Walking an antibody across the surface of tetratricopeptide repeat domain 32

The target is tetratricopeptide repeat domain 32, from Boreoeutheria, and the binder is an antibody Fv with one heavy and one light variable domain.

Target sequence: MEGRQEQERQKTLALAQARFQKGEYIEAEALYSAYIRQCACAAAVGTSPRSKCSPKDLATAYNNRGQIKYFRVDFDDAMDDYTSAIQVQPNFEVPYYNRGLILYRLGYFDEALEDFKKVLDLNPGFHDATLSSKQTILDKEEKQRRNPKKKSLKNLT

Starting design, heavy then light: VH: QVQLLESGGGLVQPGGSLRLSCAASGFTFDSLLMSWVRQAPGKGLEWVSGILLNVDTTYYADSVKGRFTISRDNSKNTLYLQMNSLRAEDTAVYYCARGSYESTSANPFAYWGQGTLVTVSS VL: QSVLTQPPSASGTPGQRVTISCSGSSSKLRIMRISWYQQLPGTAPKLLIYKNNKRPSGVPDRFSGSKSGTSASLAISGLQSEDEADYYCSARVNPDSPYVFGGGTKLTVL

In silico complex, binder last:
Amino acid sequence: MEGRQEQERQKTLALAQARFQKGEYIEAEALYSAYIRQCACAAAVGTSPRSKCSPKDLATAYNNRGQIKYFRVDFDDAMDDYTSAIQVQPNFEVPYYNRGLILYRLGYFDEALEDFKKVLDLNPGFHDATLSSKQTILDKEEKQRRNPKKKSLKNLT
Amino acid sequence: QVQLLESGGGLVQPGGSLRLSCAASGFTFDSLLMSWVRQAPGKGLEWVSGILLNVDTTYYADSVKGRFTISRDNSKNTLYLQMNSLRAEDTAVYYCARGSYESTSANPFAYWGQGTLVTVSS
Amino acid sequence: QSVLTQPPSASGTPGQRVTISCSGSSSKLRIMRISWYQQLPGTAPKLLIYKNNKRPSGVPDRFSGSKSGTSASLAISGLQSEDEADYYCSARVNPDSPYVFGGGTKLTVL
């Protein structure tokens, strides 16, 4: 029973990955959701010692489903999936990077920088996080320059 | 229909131990998160501990770290809270709670038990 | 720990609209998902609102949630005497904070 359930989950995940790589996102999303549900399912009358999912595999499923949602600009739902990947596997750097991109696009620069910093703490060679950090700092400084505070009016008095 | 039933509460002296149980039943495919939430008499709700059922990742409030252990019995669909080194401030009704959605980050507690009272008193 | 702040009490008369606020001190409030719970006397909490403004099946549409700037709100329109209860907001701060509950608001229906 338990070995068959694990094989079925691994088959579901492998199919999801294959569809995702082919750009078949509707099918890939359904398969990632099925994998996540298979990990959550207690319908077999309670949990067994062998029903645990790999934290890395579950985090991968959340992350990749989040990317599909990101591609269709479902940022709230994508952020939920990236955060779920982080909660399942906190030392997996990729969902931090992906969530940082959403935060950057929404203009939450300090929050984006926090996520990009975590990426680089976990994987210093993550080139895109270095570049995105630099761009976020530049855009934060540009936003501050375009919207100066009103302190100069008070200083004239 | 999801049903949660807590048991194992009672009176215990400071420094003592109790193990709480939450028997879960019903049909759900949409959440991995279960938690313990407590409420001291006349006070508000306080989250205590949580577990992601199928990966067994665990989380604790700072007030209970090192003293409480969340676990599950894989054969009985039962969640446990082992409480050691109990203190007077641990006196509360302890609720078992479960989410109803696929995402753990936005997964509120849609299902609650009725609670079990723990009293820590000399 | 980061605290969600609620007024300790609120009141209204039947038929009126009442709003209960929930605010946090953390800069991460902008990415927090706010939930609201109703607790009737002597009972377990019941989920009213999740993801800031979504209602579970079975919750009347006179309960609504919103989030703006640094605060969230629960609104109850068409107030009824059975709405007299304690109301709690809660959040899970992304990415890794534990769940946090507000201190609760006791709603009295006059």

Structures and outcomes here are computed, not measured: each verdict on binding reflects how a structure prediction model rated the modelled interface. Residues are numbered sequentially along each chain.

The first candidate carried three substitutions: heavy S31E in CDR-H1, and light K28L and light R30P in CDR-L1. When they were introduced into the starting design, the best design so far, binding to the target was predicted to be much weaker. Light Lys28 had formed a salt bridge with target Glu114, and light Arg30 had formed one with Glu111 while also resting against Tyr108. Heavy Ser31 had only brushed Ala40. The model could not place the new side chains reliably. A likely reason is that leucine and proline carry no charge to answer the two glutamates, though the three changes cannot be separated. The starting design was kept.

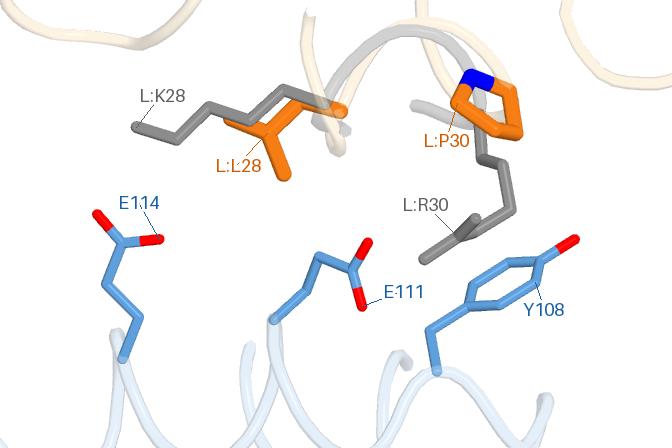
Light R30P and K28L near target Tyr108, Glu111 and Glu114, with the variant laid onto the earlier design's pose; the old side chains are gray, the new ones orange and the target's residues blue. The close-ups each come from a single predicted structure, whose polar contacts are dashed; the description keeps to bonds found in a majority of the models.

The second candidate had one substitution, heavy L32F in CDR-H1. What L32F produced, where the target is concerned, was predicted to be far weaker binding. Heavy Leu32 had sat against target Cys39 and Ala40, which lie on a helix. With phenylalanine there, the model no longer settled on a dependable arrangement. Phenylalanine is just as greasy as leucine but bulkier, so size may be the problem. Leucine stayed.

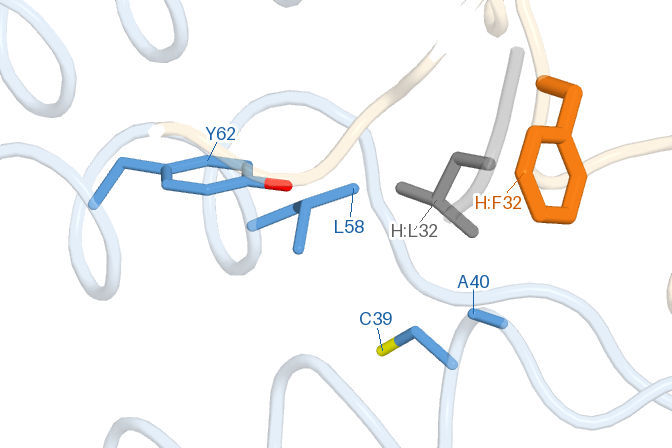
Heavy L32F, shown with target Cys39, Ala40, Leu58 and Tyr62.

The third candidate combined heavy D56Q in CDR-H2 with heavy E102R and heavy S105G in CDR-H3. For binding to the target, this trio was predicted to be very harmful. Heavy Asp56 had held a salt bridge with target Lys52, and heavy Glu102 one with Arg65. Heavy Ser105 had used its side chain to hydrogen bond to the backbone of Asp80 and its own backbone to hydrogen bond to Gln87. The new contacts could not be modelled with confidence. Glutamine is neutral, and arginine would probably repel Arg65, so lost charge pairing is a reasonable suspect, but no single change can be blamed. The best design so far did not change.

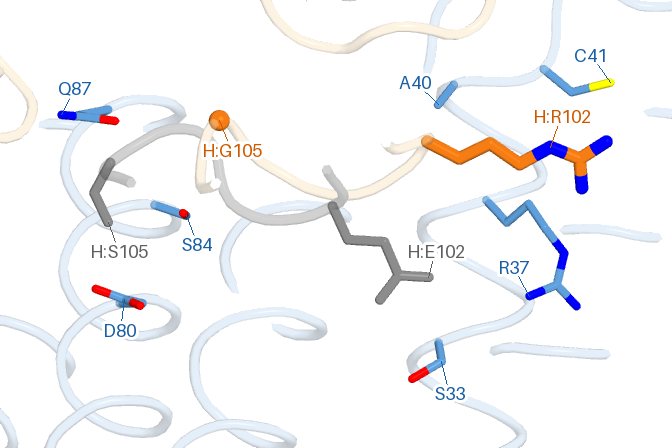
Heavy E102R and S105G near target Ser33, Arg37, Ala40, Cys41, Asp80, Ser84 and Gln87, with the variant laid onto the earlier design's pose.

The fourth candidate returned to CDR-H1 with heavy L32Y alone. When L32Y was introduced into the best design so far, binding to the target was predicted to be much weaker. The starting contacts were again those of heavy Leu32 with target Cys39 and Ala40, and again the model gave no trustworthy placement for the replacement. Tyrosine is also a large ring, here with a hydroxyl group added, which is consistent with a site that has little room for an aromatic side chain. Leucine was retained.

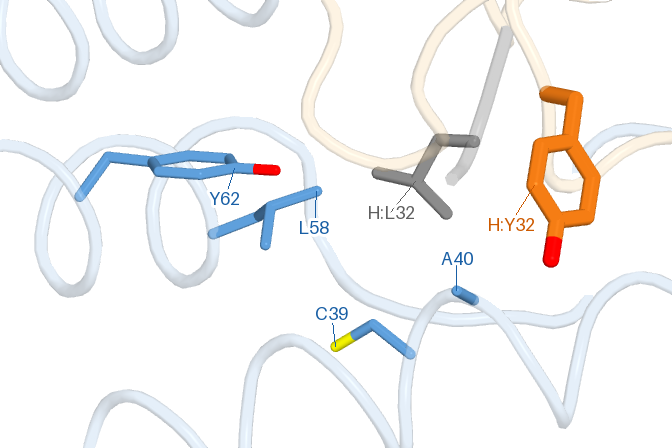
Heavy L32Y, shown with target Cys39, Ala40, Leu58 and Tyr62.

The fifth candidate changed one CDR-L1 residue, light R30W. What R30W produced, where the target is concerned, was predicted to be tighter binding. Light Arg30 had touched target Tyr108 and formed a salt bridge with Glu111; tryptophan kept the first contact and gave up the second. The whole binder also shifted, and heavy Asp30 gained a salt bridge with Arg37. An aromatic side chain suits a tyrosine neighbour, which may have outweighed the lost charge pair, although the shift makes this hard to pin down. R30W was carried forward into a new best design so far.

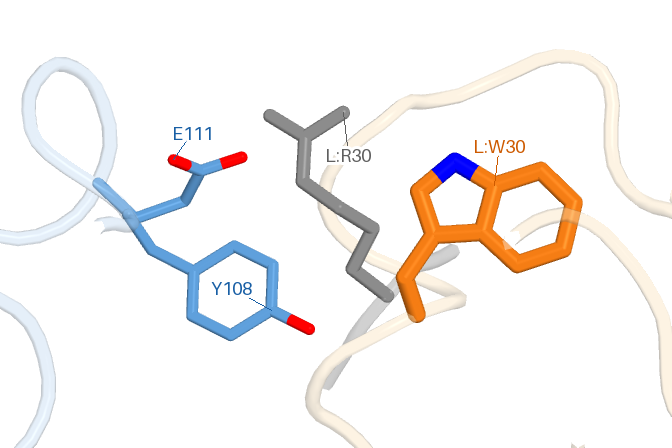
Light R30W, shown with target Tyr108 and Glu111.

The sixth candidate made four heavy-chain substitutions: D30E in CDR-H1, L52F and V55I in CDR-H2, and Y101H in CDR-H3. For binding to the target, the set was predicted to be harmful. Phe52 still lay against target Gln87, and Ile55 still met Pro55 and Val88, as their predecessors had. The losses were elsewhere: Glu30 no longer made the salt bridge that Asp30 had formed with Arg37, and His101 lost tyrosine's contact with Arg37 and its backbone hydrogen bond to Tyr62. Those losses may account for the result, but the four changes were not tested apart. None was kept.

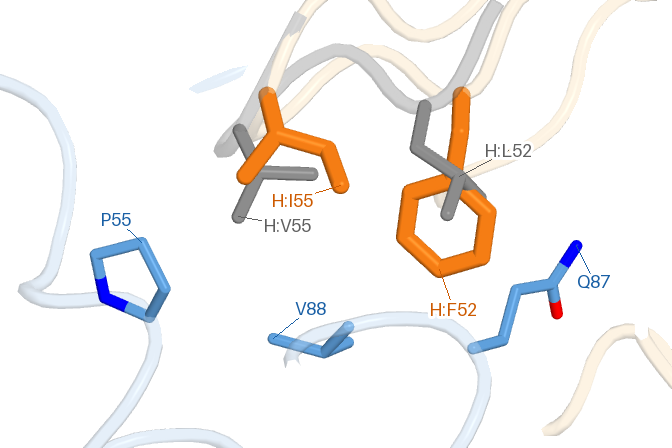
Heavy V55I and L52F, shown with target Pro55, Gln87 and Val88.

The seventh candidate joined heavy S31D in CDR-H1, heavy D56S in CDR-H2 and light S27G in CDR-L1. When these were introduced into the best design so far, binding to the target was predicted to be much weaker. Heavy Asp56 had formed a salt bridge with target Lys52, light Ser27 a hydrogen bond to Glu111, and heavy Ser31 only a glancing contact with Ala40. The variant's contacts could not be modelled reliably. Serine cannot pair with a lysine's charge, which may have contributed, but the group hides each member's share. The best design so far stood.

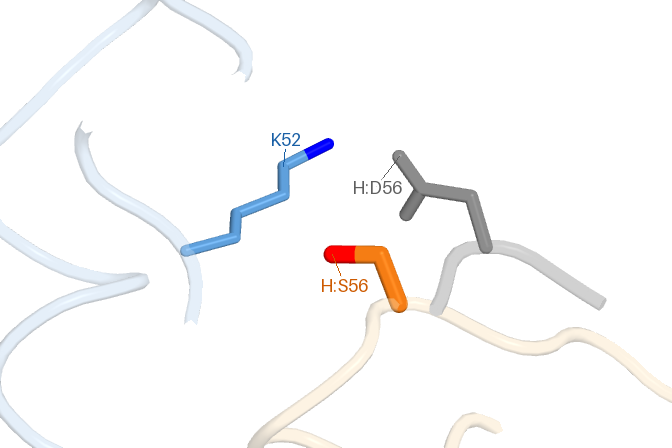
Heavy D56S, shown with target Lys52.

The eighth candidate tested light S27R by itself. What S27R produced, where the target is concerned, was predicted to be essentially unaltered binding. Light Ser27, in CDR-L1, had hydrogen bonded to target Glu111; Arg27 merely grazed that residue. Perhaps the general attraction between opposite charges made up for the lost hydrogen bond. With no gain to show, the substitution was not carried forward.

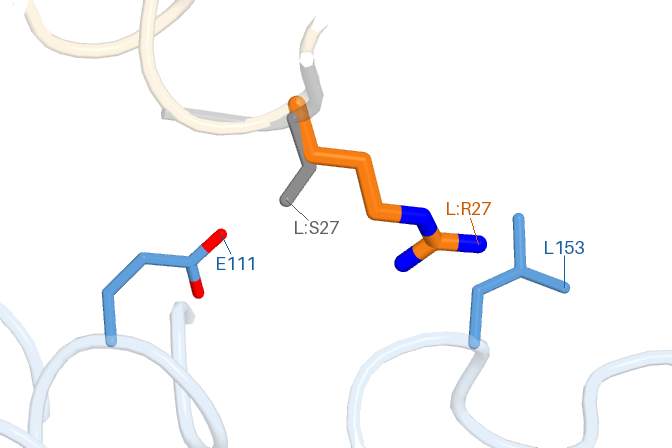
Light S27R, shown with target Glu111 and Leu153.

The ninth candidate was another single change, heavy Y59H in CDR-H2. For binding to the target, Y59H was predicted to be very harmful. Both the tyrosine and the histidine made only slight contact with target Gln87. Around them, heavy Asp30 lost its salt bridge with Arg37 and heavy Asn54 lost its contact with Leu58, while Asn54 and heavy Thr57 gained hydrogen bonds to the target's backbone. These mixed changes do not explain so large a drop. Tyrosine was kept.

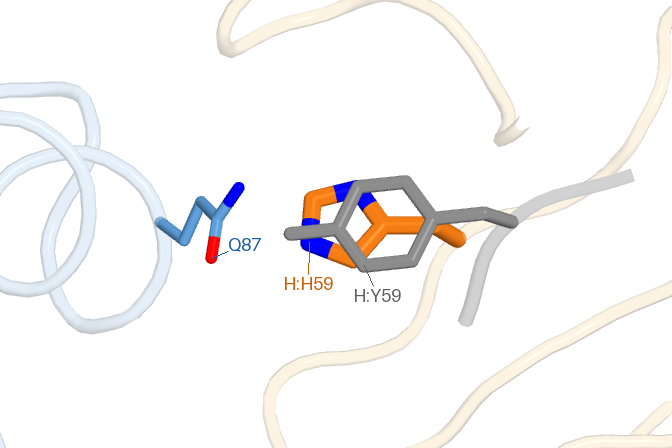
Heavy Y59H, shown with target Gln87.

The tenth candidate brought together heavy N54A in CDR-H2, heavy Y101D in CDR-H3, light I31F in CDR-L1 and light N94Y in CDR-L3. When all four were introduced into the best design so far, binding to the target was predicted to be improved. Ala54 gave up asparagine's side-chain hydrogen bond to the backbone of Cys53, but it rested on Cys39 and its own backbone bonded to Cys53's. Asp101 lost the contacts Tyr101 had made with Arg37 and Tyr62. On the light chain, Phe31 reached Met79, Leu103, Tyr108 and Glu111, and Tyr94, where asparagine had made no steady contact, met Arg99, Leu103, Glu111 and Asp115. The larger aromatic surface may have helped, but the gain belongs to the group. All four were carried forward.

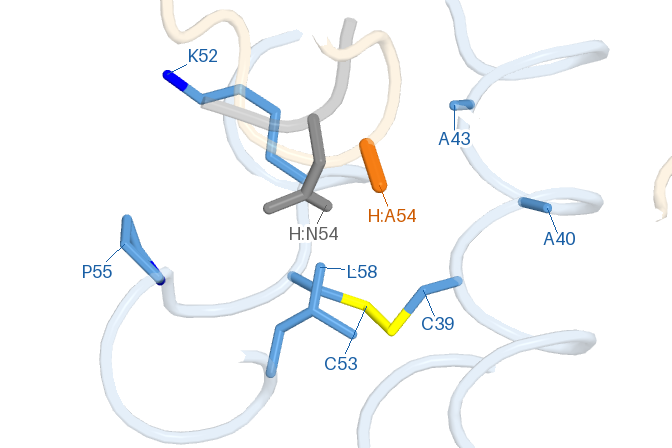
Heavy N54A, shown with target Cys39, Ala40, Ala43, Lys52, Cys53, Pro55 and Leu58.

The eleventh candidate altered three CDR-H2 residues, heavy L52S, V55P and Y59P, together with light Y94K in CDR-L3. What this set produced, where the target is concerned, was predicted to be far weaker binding. Heavy Leu52 had lain against target Gln87 and Val88, and heavy Val55 against Cys53, Pro55, Leu58 and Val88. Ser52 kept only a hydrogen bond to the backbone of Gln87, and neither proline held a steady contact. Lys94 lost almost everything Tyr94 had touched. The binder shifted as well. Loss of nonpolar contact is a plausible cause, shared among the four. The best design so far was unchanged.

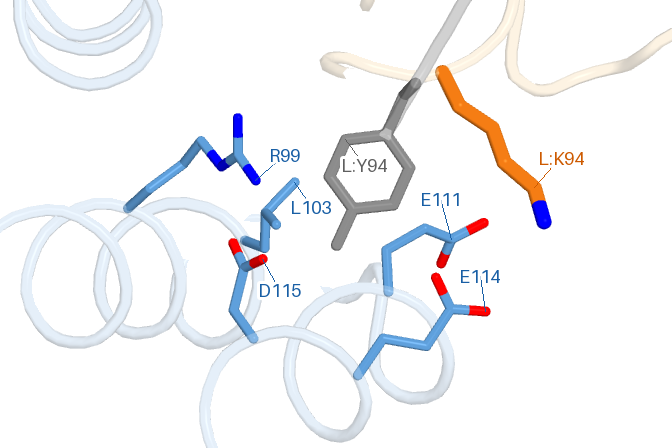
Light Y94K, shown with target Arg99, Leu103, Glu111, Glu114 and Asp115.

The twelfth candidate combined heavy T57K in CDR-H2, heavy S105L in CDR-H3 and light P95T in CDR-L3. For binding to the target, the combination was predicted to be beneficial. Lys57 lay along target Val88 and Pro90, where Thr57 had hydrogen bonded to the backbone of Val88. Leu105 settled against Tyr62, Ser84 and Gln87, whereas Ser105 had only just reached Asp80 and Ser84, and Thr95 touched Pro90. The pose moved, and light Arg92 gained hydrogen bonds to Ser84 and to the backbone of Asp80. Leucine's larger nonpolar side chain may have filled space that serine left open, though the credit is shared. All three were carried forward.

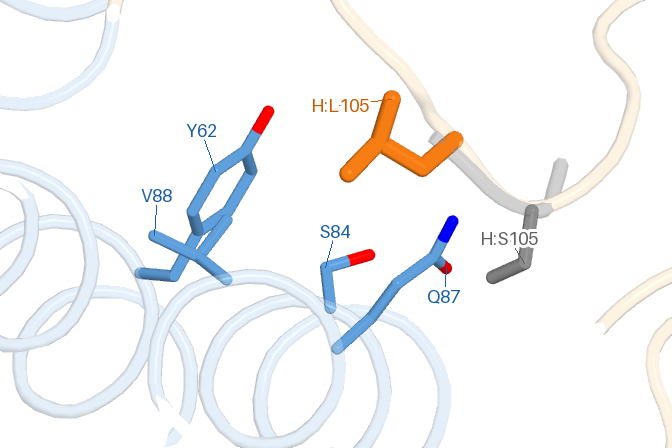
Heavy S105L, shown with target Tyr62, Ser84, Gln87 and Val88, with the old binder laid onto the new pose.

The thirteenth candidate changed heavy F29K and D30T in CDR-H1, heavy L105A in CDR-H3 and light R92Q in CDR-L3. When these were introduced into the best design so far, binding to the target was predicted to be much weaker. Ala105 only skimmed the surface that Leu105 had covered. Gln92 kept a hydrogen bond to target Gln87 but lost those to Ser84 and the backbone of Asp80, along with contact with Thr83. Phe29 and Asp30 had made only light contacts. Two shorter side chains at positions 105 and 92 probably reach less of the target, but the four effects cannot be divided. None was kept.

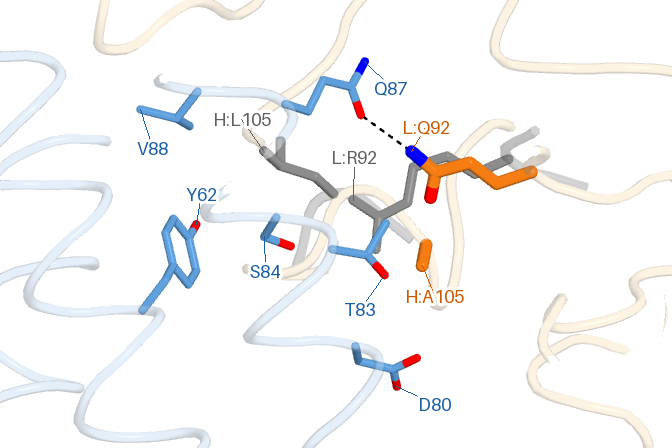
Light R92Q and heavy L105A, shown with target Tyr62, Asp80, Thr83, Ser84, Gln87 and Val88.

The fourteenth candidate held heavy A54S in CDR-H2, light W30R in CDR-L1, and light R92D and S97M in CDR-L3. What they produced together, where the target is concerned, was predicted to be far weaker binding. Ser54 kept alanine's contacts with target Cys39 and Cys53, and Arg30 still touched Tyr108, as Trp30 had. Asp92, however, held none of Arg92's contacts with Asp80, Thr83, Ser84 and Gln87, and Met97 added next to nothing. A negative side chain close to acidic Asp80 is a likely liability, but that remains an inference from a mixed set. The best design so far was retained.

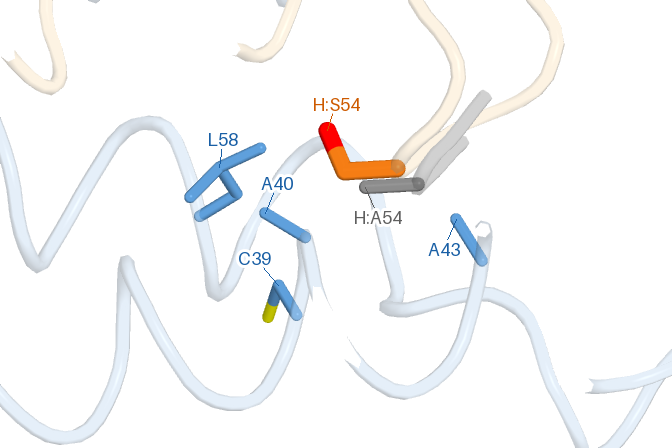
Heavy A54S, shown with target Cys39, Ala40, Ala43 and Leu58.

The fifteenth candidate comprised heavy L32A in CDR-H1, heavy L53N in CDR-H2 and light F31I in CDR-L1. For binding to the target, the three were predicted to be harmful. Heavy Leu32 had rested on target Ile36 and Ala40; Ala32 only grazed Tyr62. Asn53 kept the backbone hydrogen bond to Lys52 and added side-chain ones, and Ile31 still met Met79 and Leu103. Heavy Leu52 and Lys57 lost their contacts with Val88. Alanine may be too small to fill leucine's place, but its share cannot be separated from that of the other two. No change was carried forward.

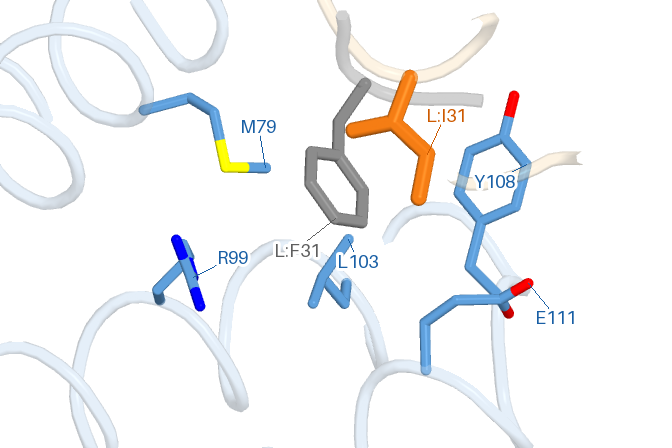
Light F31I, shown with target Met79, Arg99, Leu103, Tyr108 and Glu111.

The sixteenth candidate was light D96P in CDR-L3. When D96P was introduced into the best design so far, binding to the target was predicted to be left essentially unchanged. Neither aspartate nor proline made a steady contact with the target, and only small rearrangements appeared nearby, which fits a position that lies off the interface. Aspartate stayed.

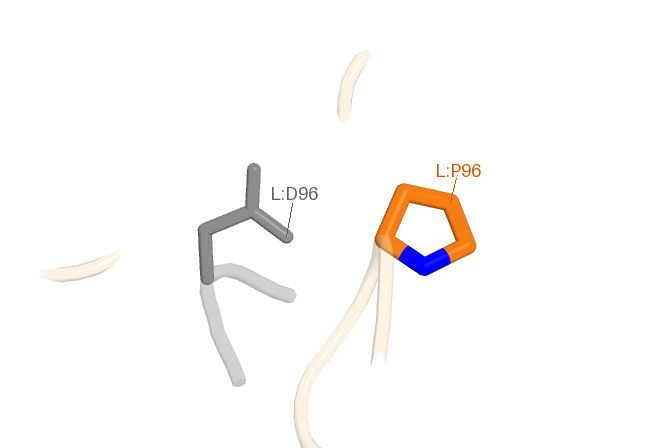
Light D96P, with the old binder laid onto the new pose; no target residue is close enough to be drawn.

The overall best was therefore the twelfth candidate, predicted to bind far better than the starting design. It carries heavy N54A, T57K, Y101D and S105L, and light R30W, I31F, N94Y and P95T.

Final design, heavy then light: VH: QVQLLESGGGLVQPGGSLRLSCAASGFTFDSLLMSWVRQAPGKGLEWVSGILLAVDKTYYADSVKGRFTISRDNSKNTLYLQMNSLRAEDTAVYYCARGSDESTLANPFAYWGQGTLVTVSS VL: QSVLTQPPSASGTPGQRVTISCSGSSSKLWFMRISWYQQLPGTAPKLLIYKNNKRPSGVPDRFSGSKSGTSASLAISGLQSEDEADYYCSARVYTDSPYVFGGGTKLTVL

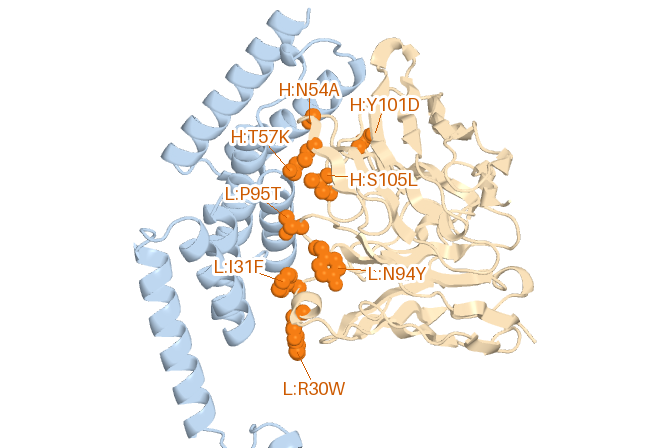
The whole final complex, with the target pale blue, the binder pale orange and the side chains that differ from the start shown as orange spheres.

What does this target want from a binder? At heavy position 32, beside target Ile36 and Ala40, the predictions favor leucine: phenylalanine and tyrosine each failed alone, and alanine sat in a weaker group. Heavy 52 and 55 appear to need nonpolar side chains against Val88, Pro55 and Leu58, since serine and proline there belonged to a much weaker set. Heavy 59 favors tyrosine over histidine, for reasons the contacts leave unclear.

Charge matters in places. Heavy Asp56 pairs with Lys52, and both sets that replaced it were predicted to be much weaker. Light Arg33 meets acidic Asp77 and Asp80, though it was never varied. Light Arg92 spans Asp80 to Gln87, and glutamine and aspartate there each came with large predicted losses, in mixed sets.

Elsewhere the model leans toward bulk. Tryptophan at light 30, against Tyr108, is the one gain traced to a single substitution. Phenylalanine at light 31, leucine at heavy 105 and lysine at heavy 57 arrived in favorable groups, so their individual worth is less certain. The predictions advise against large rings at heavy 32 and, more tentatively, against prolines in CDR-H2 and a negative charge at light 92. Light 96 looks free to vary, and light 27 tolerated arginine.